# Interface mutations in a nanobody designed against a gene transfer agent family protein

The target was a gene transfer agent family protein from Hyphomicrobiales.

Target sequence: MSSSGEISFAWGDGEHAFRLAIGGLRELQDKCNAGPGQIYTRLGDGTWRVDDIRETLRIGLIGGGMKPTDAHVLVTRYVDGRPLAENISPAMAVLGAALIGVPDDKVGETEAGMTQTEADASSSRPITPAAP

Starting nanobody, numbered sequentially along the chain: EVQLVESGGGTVQPGGSLRLSCEVSGTTSIILQIGWDRQAPGKQRELVATIIGERFIKYADSVKGRFAISRDKDKNTVYLEMNNLKPEDTAVYYCDVQLLNLRGRTVDRSWGQGTQVTVSS

The predicted pose of the binder on its target:
């Protein structure tokens, strides 16, 4: 299994790896009753729901390799027990890493094993900002 | 490689006003959080104000009601309006950003060179 979409940073009691593969994203979608893109938008624009933060981090920890019971303990301590706004940035980081491609955009092409992914490097589309 | 360009510092009398700016450029990383810290001589750096995501704002208690932070997303610039300045606001003010570094698969923190604010009678 590729580590694509994995991100690591200091959070809670130390350095942790987070990852939302497709299964984690589906679970997140179910828990939050919204698509991952909508969740990401809500995290950024301040309209987030509690589970947009909490479940992104919990599921991300499990996807990064943490046992579910340990992830539960950590989010209970570092999300549930603290002001939720402290975790907006971490949640955005975890979900963003899963949803947004890197400019290393030809990863499969260069490193071979993933060439079937002419996968749209996720940021390949032009932003169509409304013309001002 | 991110670049942060601060401007707007200076010397003012007590009760005066200043507006700081910080422009972020040179990166494809995503801004998770951006704001201002300050450090007075002999003191630890402290948070002044920050914007988390696009709209969640946190202020230090000592500046609430006097300072206002805002962000122009189109110009990738954050501002700090400082009103009713007091001598104890004298410090070097640093733009402080947290970035989602997708290439490095981590969260980075970066700060500017700082801009001096001096409030003296």
């Amino acid at each position: 299994m590729s580590s694509s979409g994995e991100i690591s940073f200091a959070w809670g009691d130390g350095e942790h790896a987070f990852r939302l593969a497709i299964g984690g994203l589906r679970e997140l979608q179910d828990k939050c009753n919204a698509g991952p893109g909508q969740i990401y938008t809500r995290l950024g624009d301040g309209t987030w729901r509690v589970d947009d933060i909490r479940e992104t981090l919990r599921i991300g920890l499990i996807g990064g390799g943490m046992k579910p019971t340990d992830a539960h303990v950590l989010v209970t301590r570092y999300v549930d027990g603290r002001p939720l706004a402290e975790n907006i940035s971490p949640a955005m980081a975890v979900l963003g890493a899963a949803l947004i491609g890197v400019p290393d955009d030809k990863v499969g092409e260069t490193e071979a094993g993933m060439t079937q992914t002419e996968a749209d490097a996720s940021s390949s589309r032009p932003i169509t900002p409304a013309a001002p | 490689e991110v670049q942060l360009v601060e401007s707007g510092g200076g010397t003012v009398q007590p009760g005066g006003s200043l507006r700081l700016s910080c422009e972020v450029s040179g990166t494809t990383s995503i801004i998770l959080q951006i704001g201002w810290d300050r450090q007075a001589p002999g003191k630890q750096r402290e948070l002044v104000a920050t914007i988390i995501g696009e709209r969640f704002i946190k202020y230090a208690d000592s500046v609430k009601g006097r300072f206002a932070i805002s962000r122009d997303k189109d110009k990738n610039t954050v501002y700090l309006e400082m009103n009713n300045l007091k001598p104890e606001d004298t410090a070097v003010y640093y733009c402080d950003v947290q970035l989602l570094n997708l290439r490095g698969r981590t969260v980075d923190r970066s700060w500017g060179q700082g801009t001096q604010v001096t409030v003296s009678s």

All structures and outcomes were computational predictions, evaluated at the interface, rather than measurements.

## 1. L102I

Leu102, in the binder's CDR3, packed against target Ala97 and Ile100. Following L102I, the target was predicted to be bound less well than by the parent, here the starting design. Ile102 lay against target Ile100 and Gly101 in a shifted pose. Binder Arg105 and Thr106 lost their hydrogen bonds to the backbone of target Ser8, although Arg105 gained one to target Ser3. Branching nearer the backbone may have spoiled the fit against Ala97.

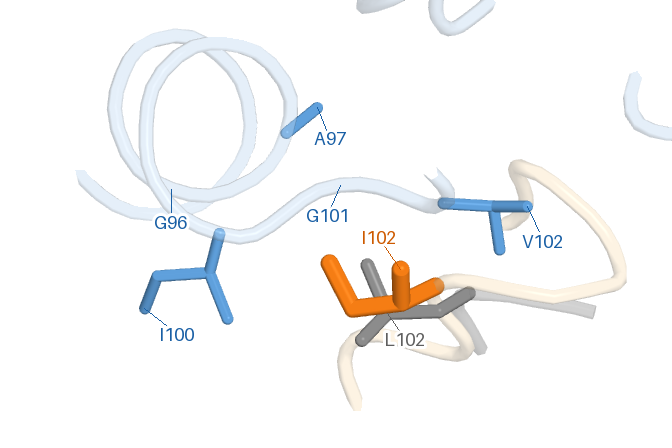
L102I near target Ala97, Ile100 and Gly101, with the parent overlaid on the new pose, the old side chain gray, the new one orange and target residues blue. Only one of the repeated predictions is pictured each time, with dashes for its possible hydrogen bonds; the text counts only contacts that most of the models share.

## 2. F56I/R105L

Phe56 in CDR2 rested on target Ala85 and Ile88, while Arg105 in CDR3 contacted target Glu6 and paired backbones with Ser8. In the modelled complex, the variant bound far less favorably than the parent. No reliable pose emerged, so contacts could not explain the loss, nor could either mutation be singled out.

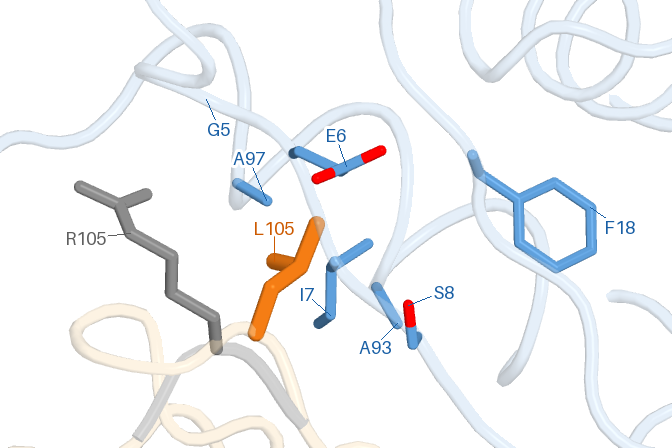
R105L superimposed on the parent's pose, near target Glu6, Ser8 and Ala97.

## 3. Q33E

Gln33 in CDR1 formed a hydrogen bond with Ser89 on a target helix. The substitution enhanced predicted affinity, and the variant became the parent. Glu33 kept the bond as the pose shifted. A carboxylate is generally a stronger acceptor than an amide, which may have suited the serine hydroxyl.

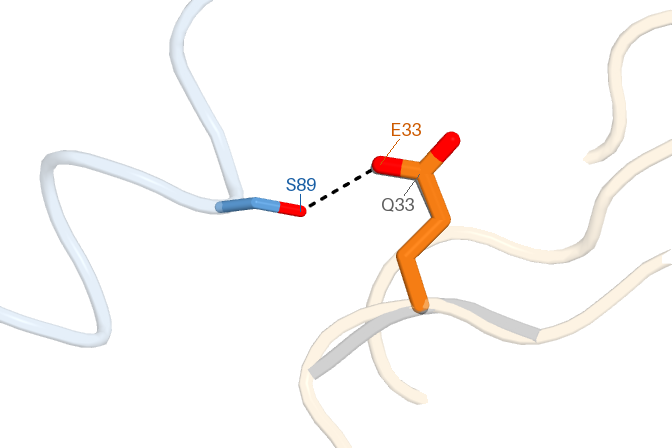
Q33E beside target Ser89, with the parent overlaid on the new pose.

## 4. L102T

Threonine replaced the CDR3 leucine that lay against target Ala97 and Ile100. This change loosened the binder's predicted hold. Thr102 only grazed those residues and target Val102, and a new salt bridge from binder Arg105 to target Asp104 did not compensate. A short, polar side chain probably covered this hydrophobic patch poorly.

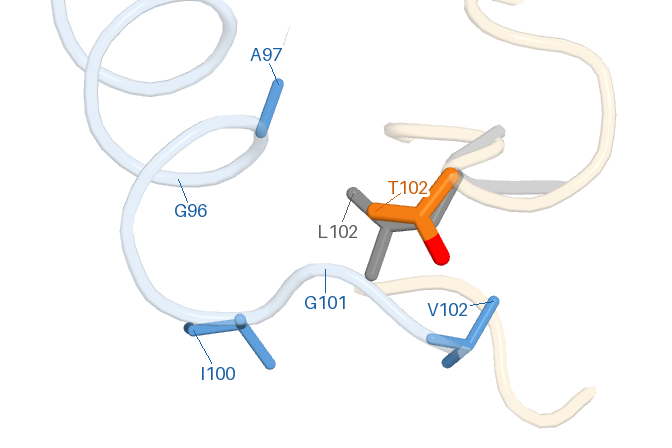
L102T near target Ala97, Ile100 and Val102.

## 5. L102V

The same binder leucine, spanning target Ala97 and Ile100, was changed to valine. The variant showed poorer computed binding. The pose moved, and valine, like isoleucine, settled against target Ile100 and Gly101. All three β-branched replacements had given up packing on Ala97, suggesting that leucine's shape mattered beyond its hydrophobicity.

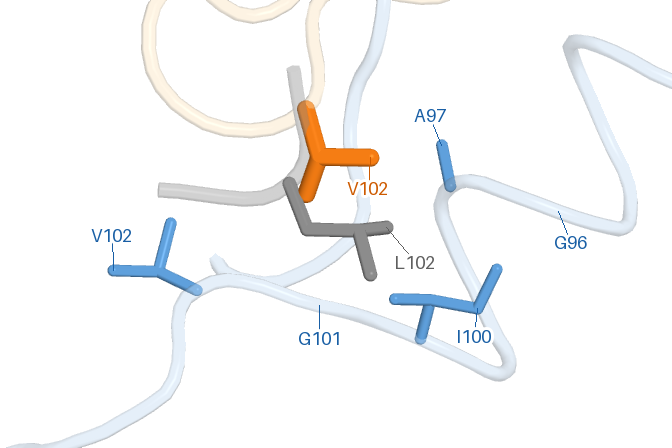
L102V near target Ala97, Ile100 and Gly101.

## 6. R105K/T106N

Arg105 and Thr106 in CDR3 both hydrogen-bonded to the backbone of Ser8 in a target strand. With both mutated, predicted binding deteriorated relative to the parent. In a shifted pose, Lys105 kept its backbone pairing and added a hydrogen bond to target Ser3, packing on Glu6 and a salt bridge with Asp104. However, Asn106 lost the Ser8 bond and binder Leu102 left target Ala97, losses that apparently outweighed the gains.

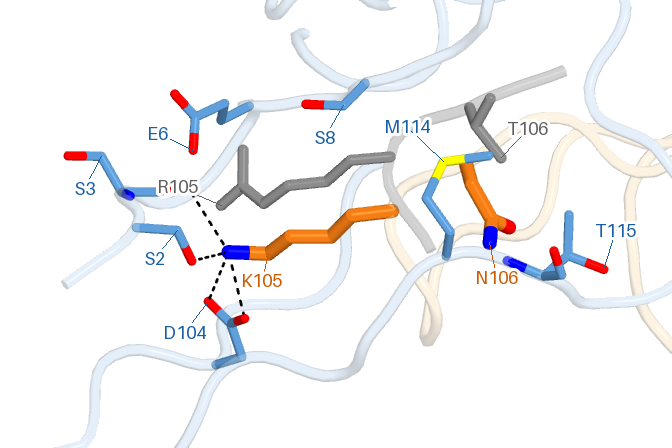
R105K/T106N near target Ser3, Glu6, Ser8 and Asp104.

## 7. R109P

Arg109 in CDR3 made only glancing contact with target Ser123. Following R109P, the target was expected to be bound far worse, and the binder could not be placed with confidence. Proline restricts the backbone and lacks an amide hydrogen, so it may have disturbed the conformation of CDR3.

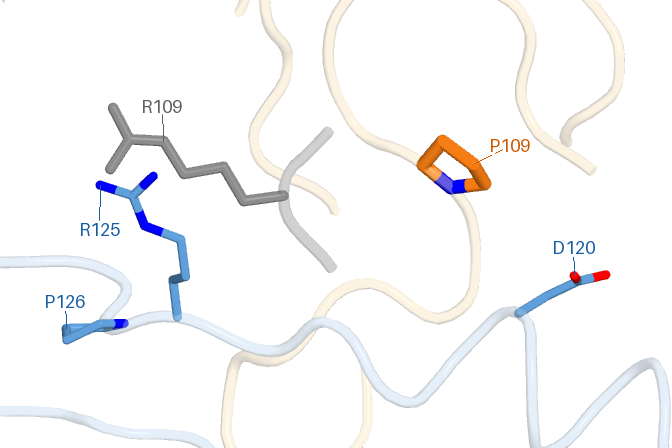
R109P superimposed on the parent's pose, near target Asp120, Arg125 and Pro126.

## 8. R103Y

Arg103 in CDR3 formed a salt bridge with target Asp105. In simulations of the complex, the variant was predicted to bind less favorably than the parent. Tyr103 leaned on target Pro103, the pose shifted, and binder Thr106 lost its bond to target Ser8. The ring contact seemingly could not replace the two polar interactions.

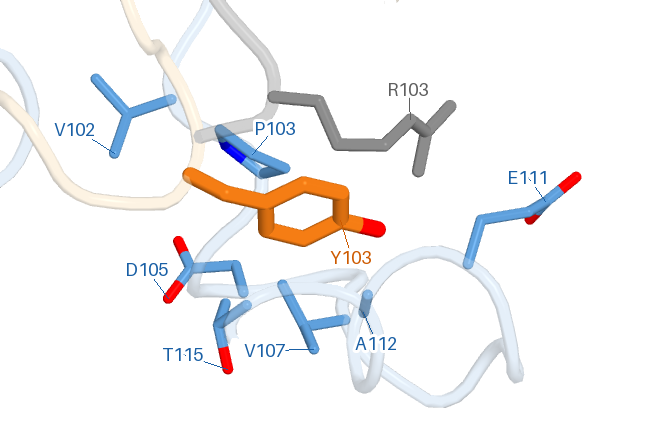
R103Y near target Val102, Pro103 and Asp105.

## 9. Q98L

Gln98 in CDR3 lightly touched target Ser89. The substitution enhanced computed affinity and was carried forward with Q33E. Leu98 likewise only brushed Ser89, but in the adjusted pose binder Glu33 packed against that serine, while binder Phe56 lost contact with target Trp48. The benefit may therefore have been indirect, through better seating of Glu33.

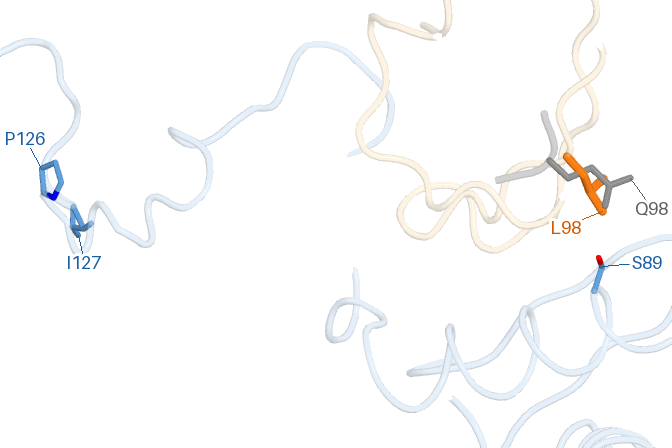
Q98L near target Ser89, Pro126 and Ile127.

## 10. L32Y/V107I

Leu32 in CDR1 sat against target Met92 and Ala93, and Val107 in CDR3 against target Phe9. The variant showed much poorer predicted binding and yielded no dependable pose. Both mutations enlarged side chains that were already packed, so crowding was plausible, but their effects could not be separated.

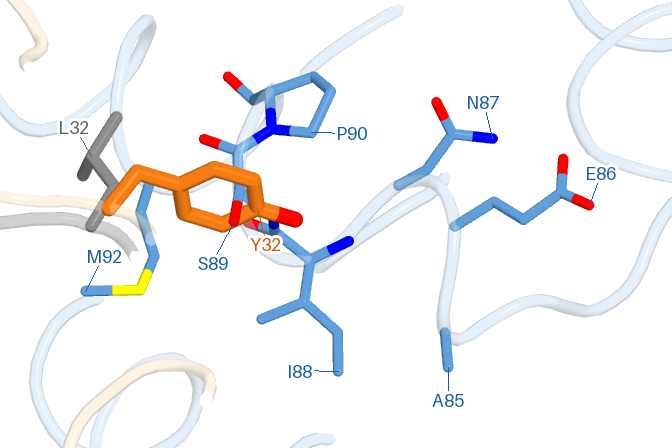
L32Y superimposed on the parent's pose, near target Ile88, Ser89 and Met92.

## 11. F56T/G104K

Phe56 in CDR2 covered target Ala85 and Ile88, whereas Gly104 in CDR3 had no consistent contact. Predicted binding improved over the parent, and both mutations were retained. Thr56 kept the Ile88 contact, and Lys104 skimmed target Thr117, Glu118 and Ala119. As the pose changed, binder Glu54 left target Asp45, but binder Arg105 gained packing on target Gly5 and hydrogen bonds to the backbones of Glu6 and Ala97. These bonds may explain the gain, which could not be assigned to either mutation alone.

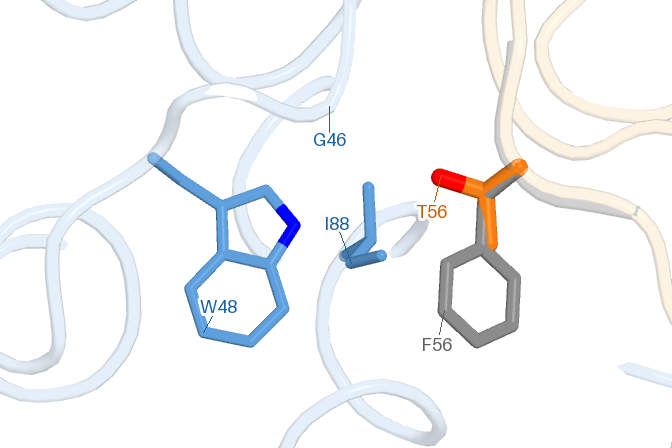
F56T near target Gly46, Trp48 and Ile88, with the parent overlaid on the new pose.

## 12. L32F

Phenylalanine replaced the CDR1 leucine resting on the target helix at Met92 and Ala93. The modelled hold on the target became looser. Phe32 retained both contacts, but the pose moved and binder Leu100 came away from target Ala93 and Gly96. The larger ring probably displaced its neighbor from the helix, consistent with the earlier variant containing Tyr32.

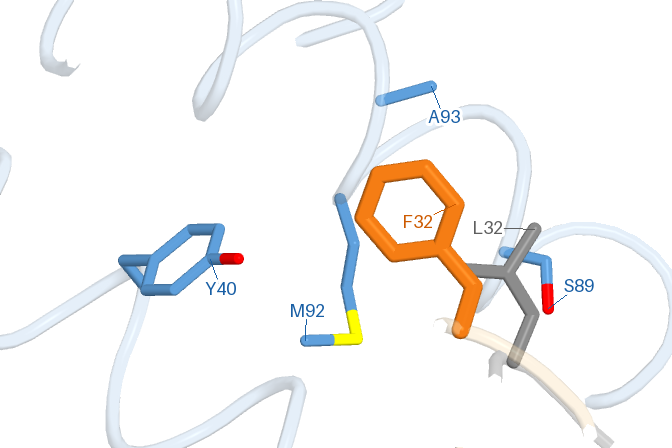
L32F near target Tyr40, Ser89, Met92 and Ala93.

## 13. G53L

Gly53 in CDR2 was in marginal contact with target Gly44 and Met92. Following G53L, the target was predicted to be bound far worse. Leu53 packed against both residues, and binder Leu32 reached target Ser89. However, the altered pose separated binder Ile30 from target Ile100 and binder Leu100 from target Gly96. The added side chain may have acted as a wedge or strained a turn suited to glycine.

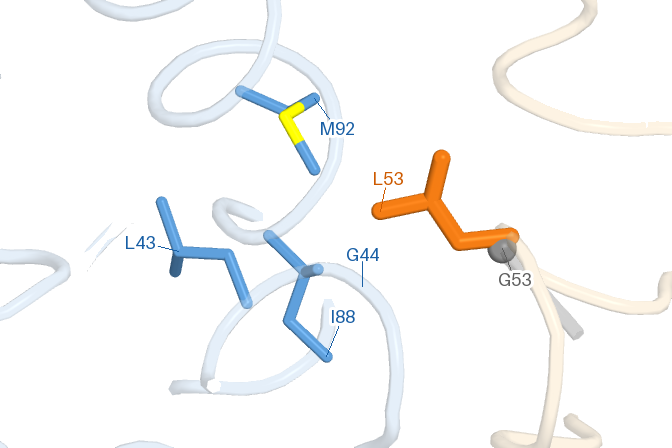
G53L near target Gly44, Ile88 and Met92, with the parent overlaid on the new pose.

## 14. T50I

Thr50 in CDR2 had no persistent contact with the target. In the modelled complex, the variant bound about as favorably as the parent and was not kept. Although the pose shifted, Ile50 only grazed target Arg125, probably too lightly to matter.

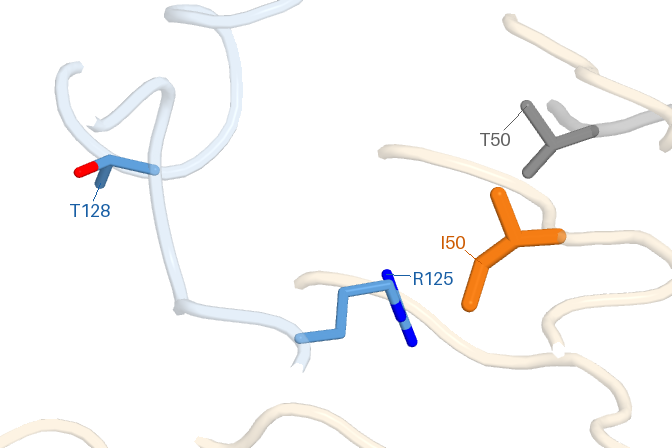
T50I near target Arg125 and Thr128.

## 15. R55K/V107D

Arg55 in CDR2 lay against target Asp45, and Val107 in CDR3 against target Phe9 and Ser124. Together, the substitutions sharply reduced predicted affinity. Both new residues made only faint contacts. In the shifted pose, binder Leu102 left target Ile100, and binder Arg105 lost its interactions with target Gly5 and Glu6. A carboxylate beside the hydrophobic Phe9 was a plausible cause, although V107D was not tested alone.

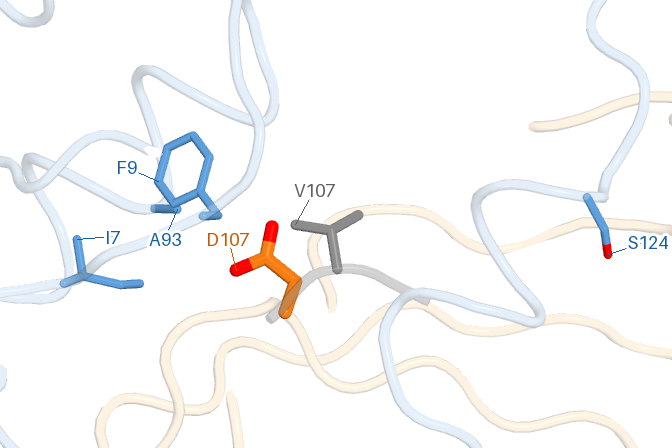
V107D near target Ile7, Phe9, Ala93 and Ser124.

## 16. D96T

Asp96, at the base of CDR3, made no stable contact with the target. The mutation left the predicted hold neither appreciably tighter nor looser, and the parent was retained. The pose shifted, but Thr96 also had no regular target partner, which probably explained the tolerance.

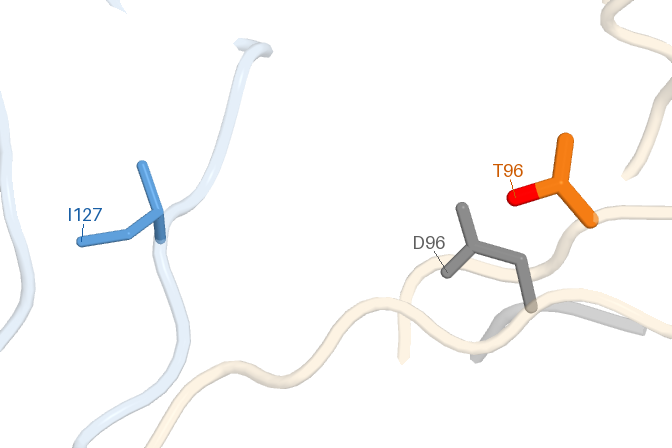
D96T near target Ile127.

## What the predictions favor

The best design, Q33E/F56T/Q98L/G104K, had a confidently modelled interface and was predicted to bind far better than the starting nanobody.

Final sequence: EVQLVESGGGTVQPGGSLRLSCEVSGTTSIILEIGWDRQAPGKQRELVATIIGERTIKYADSVKGRFAISRDKDKNTVYLEMNNLKPEDTAVYYCDVLLLNLRKRTVDRSWGQGTQVTVSS

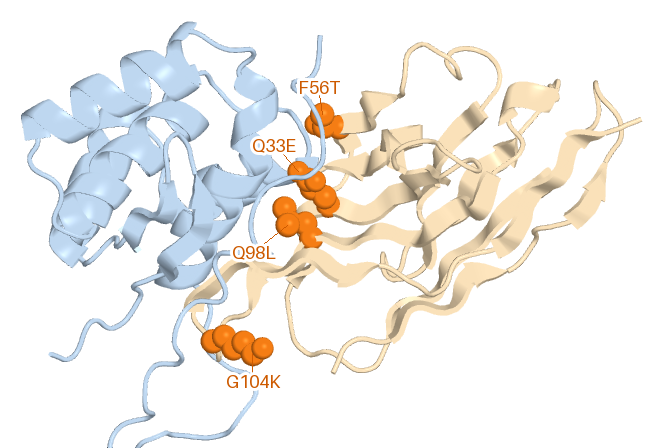
The final complex, with the target pale blue, the binder pale orange and the side chains that differ from the start as orange spheres.

The predictions favored aliphatic binder side chains on the target's hydrophobic surface: Leu32 on Met92 and Ala93, Leu100 on Ala93 and Gly96, Leu102 on Ala97 and Ile100, and Val107 on Phe9. Binder Ile30 and Ile52 added packing on target Ile100 and Ile88, respectively, although neither they nor Leu100 were varied.

The favored polar anchors were binder Glu33, accepting a hydrogen bond from target Ser89, and binder Arg105 and Thr106, holding the target backbone at Ser8. Binder Glu54 paired backbones with target Gly44. Elsewhere in the binder, the models preferred leucine at 98, arginine over tyrosine at 103, and Thr56 together with Lys104.

They disfavored β-branched residues at binder position 102, an aromatic ring at 32, bulk at 53, proline at 109 and, less certainly, negative charge at 107. New contacts generally did not help predicted binding when they came at the expense of packing between target Ala93 and Ile100 or the hydrogen bonds to target Ser8.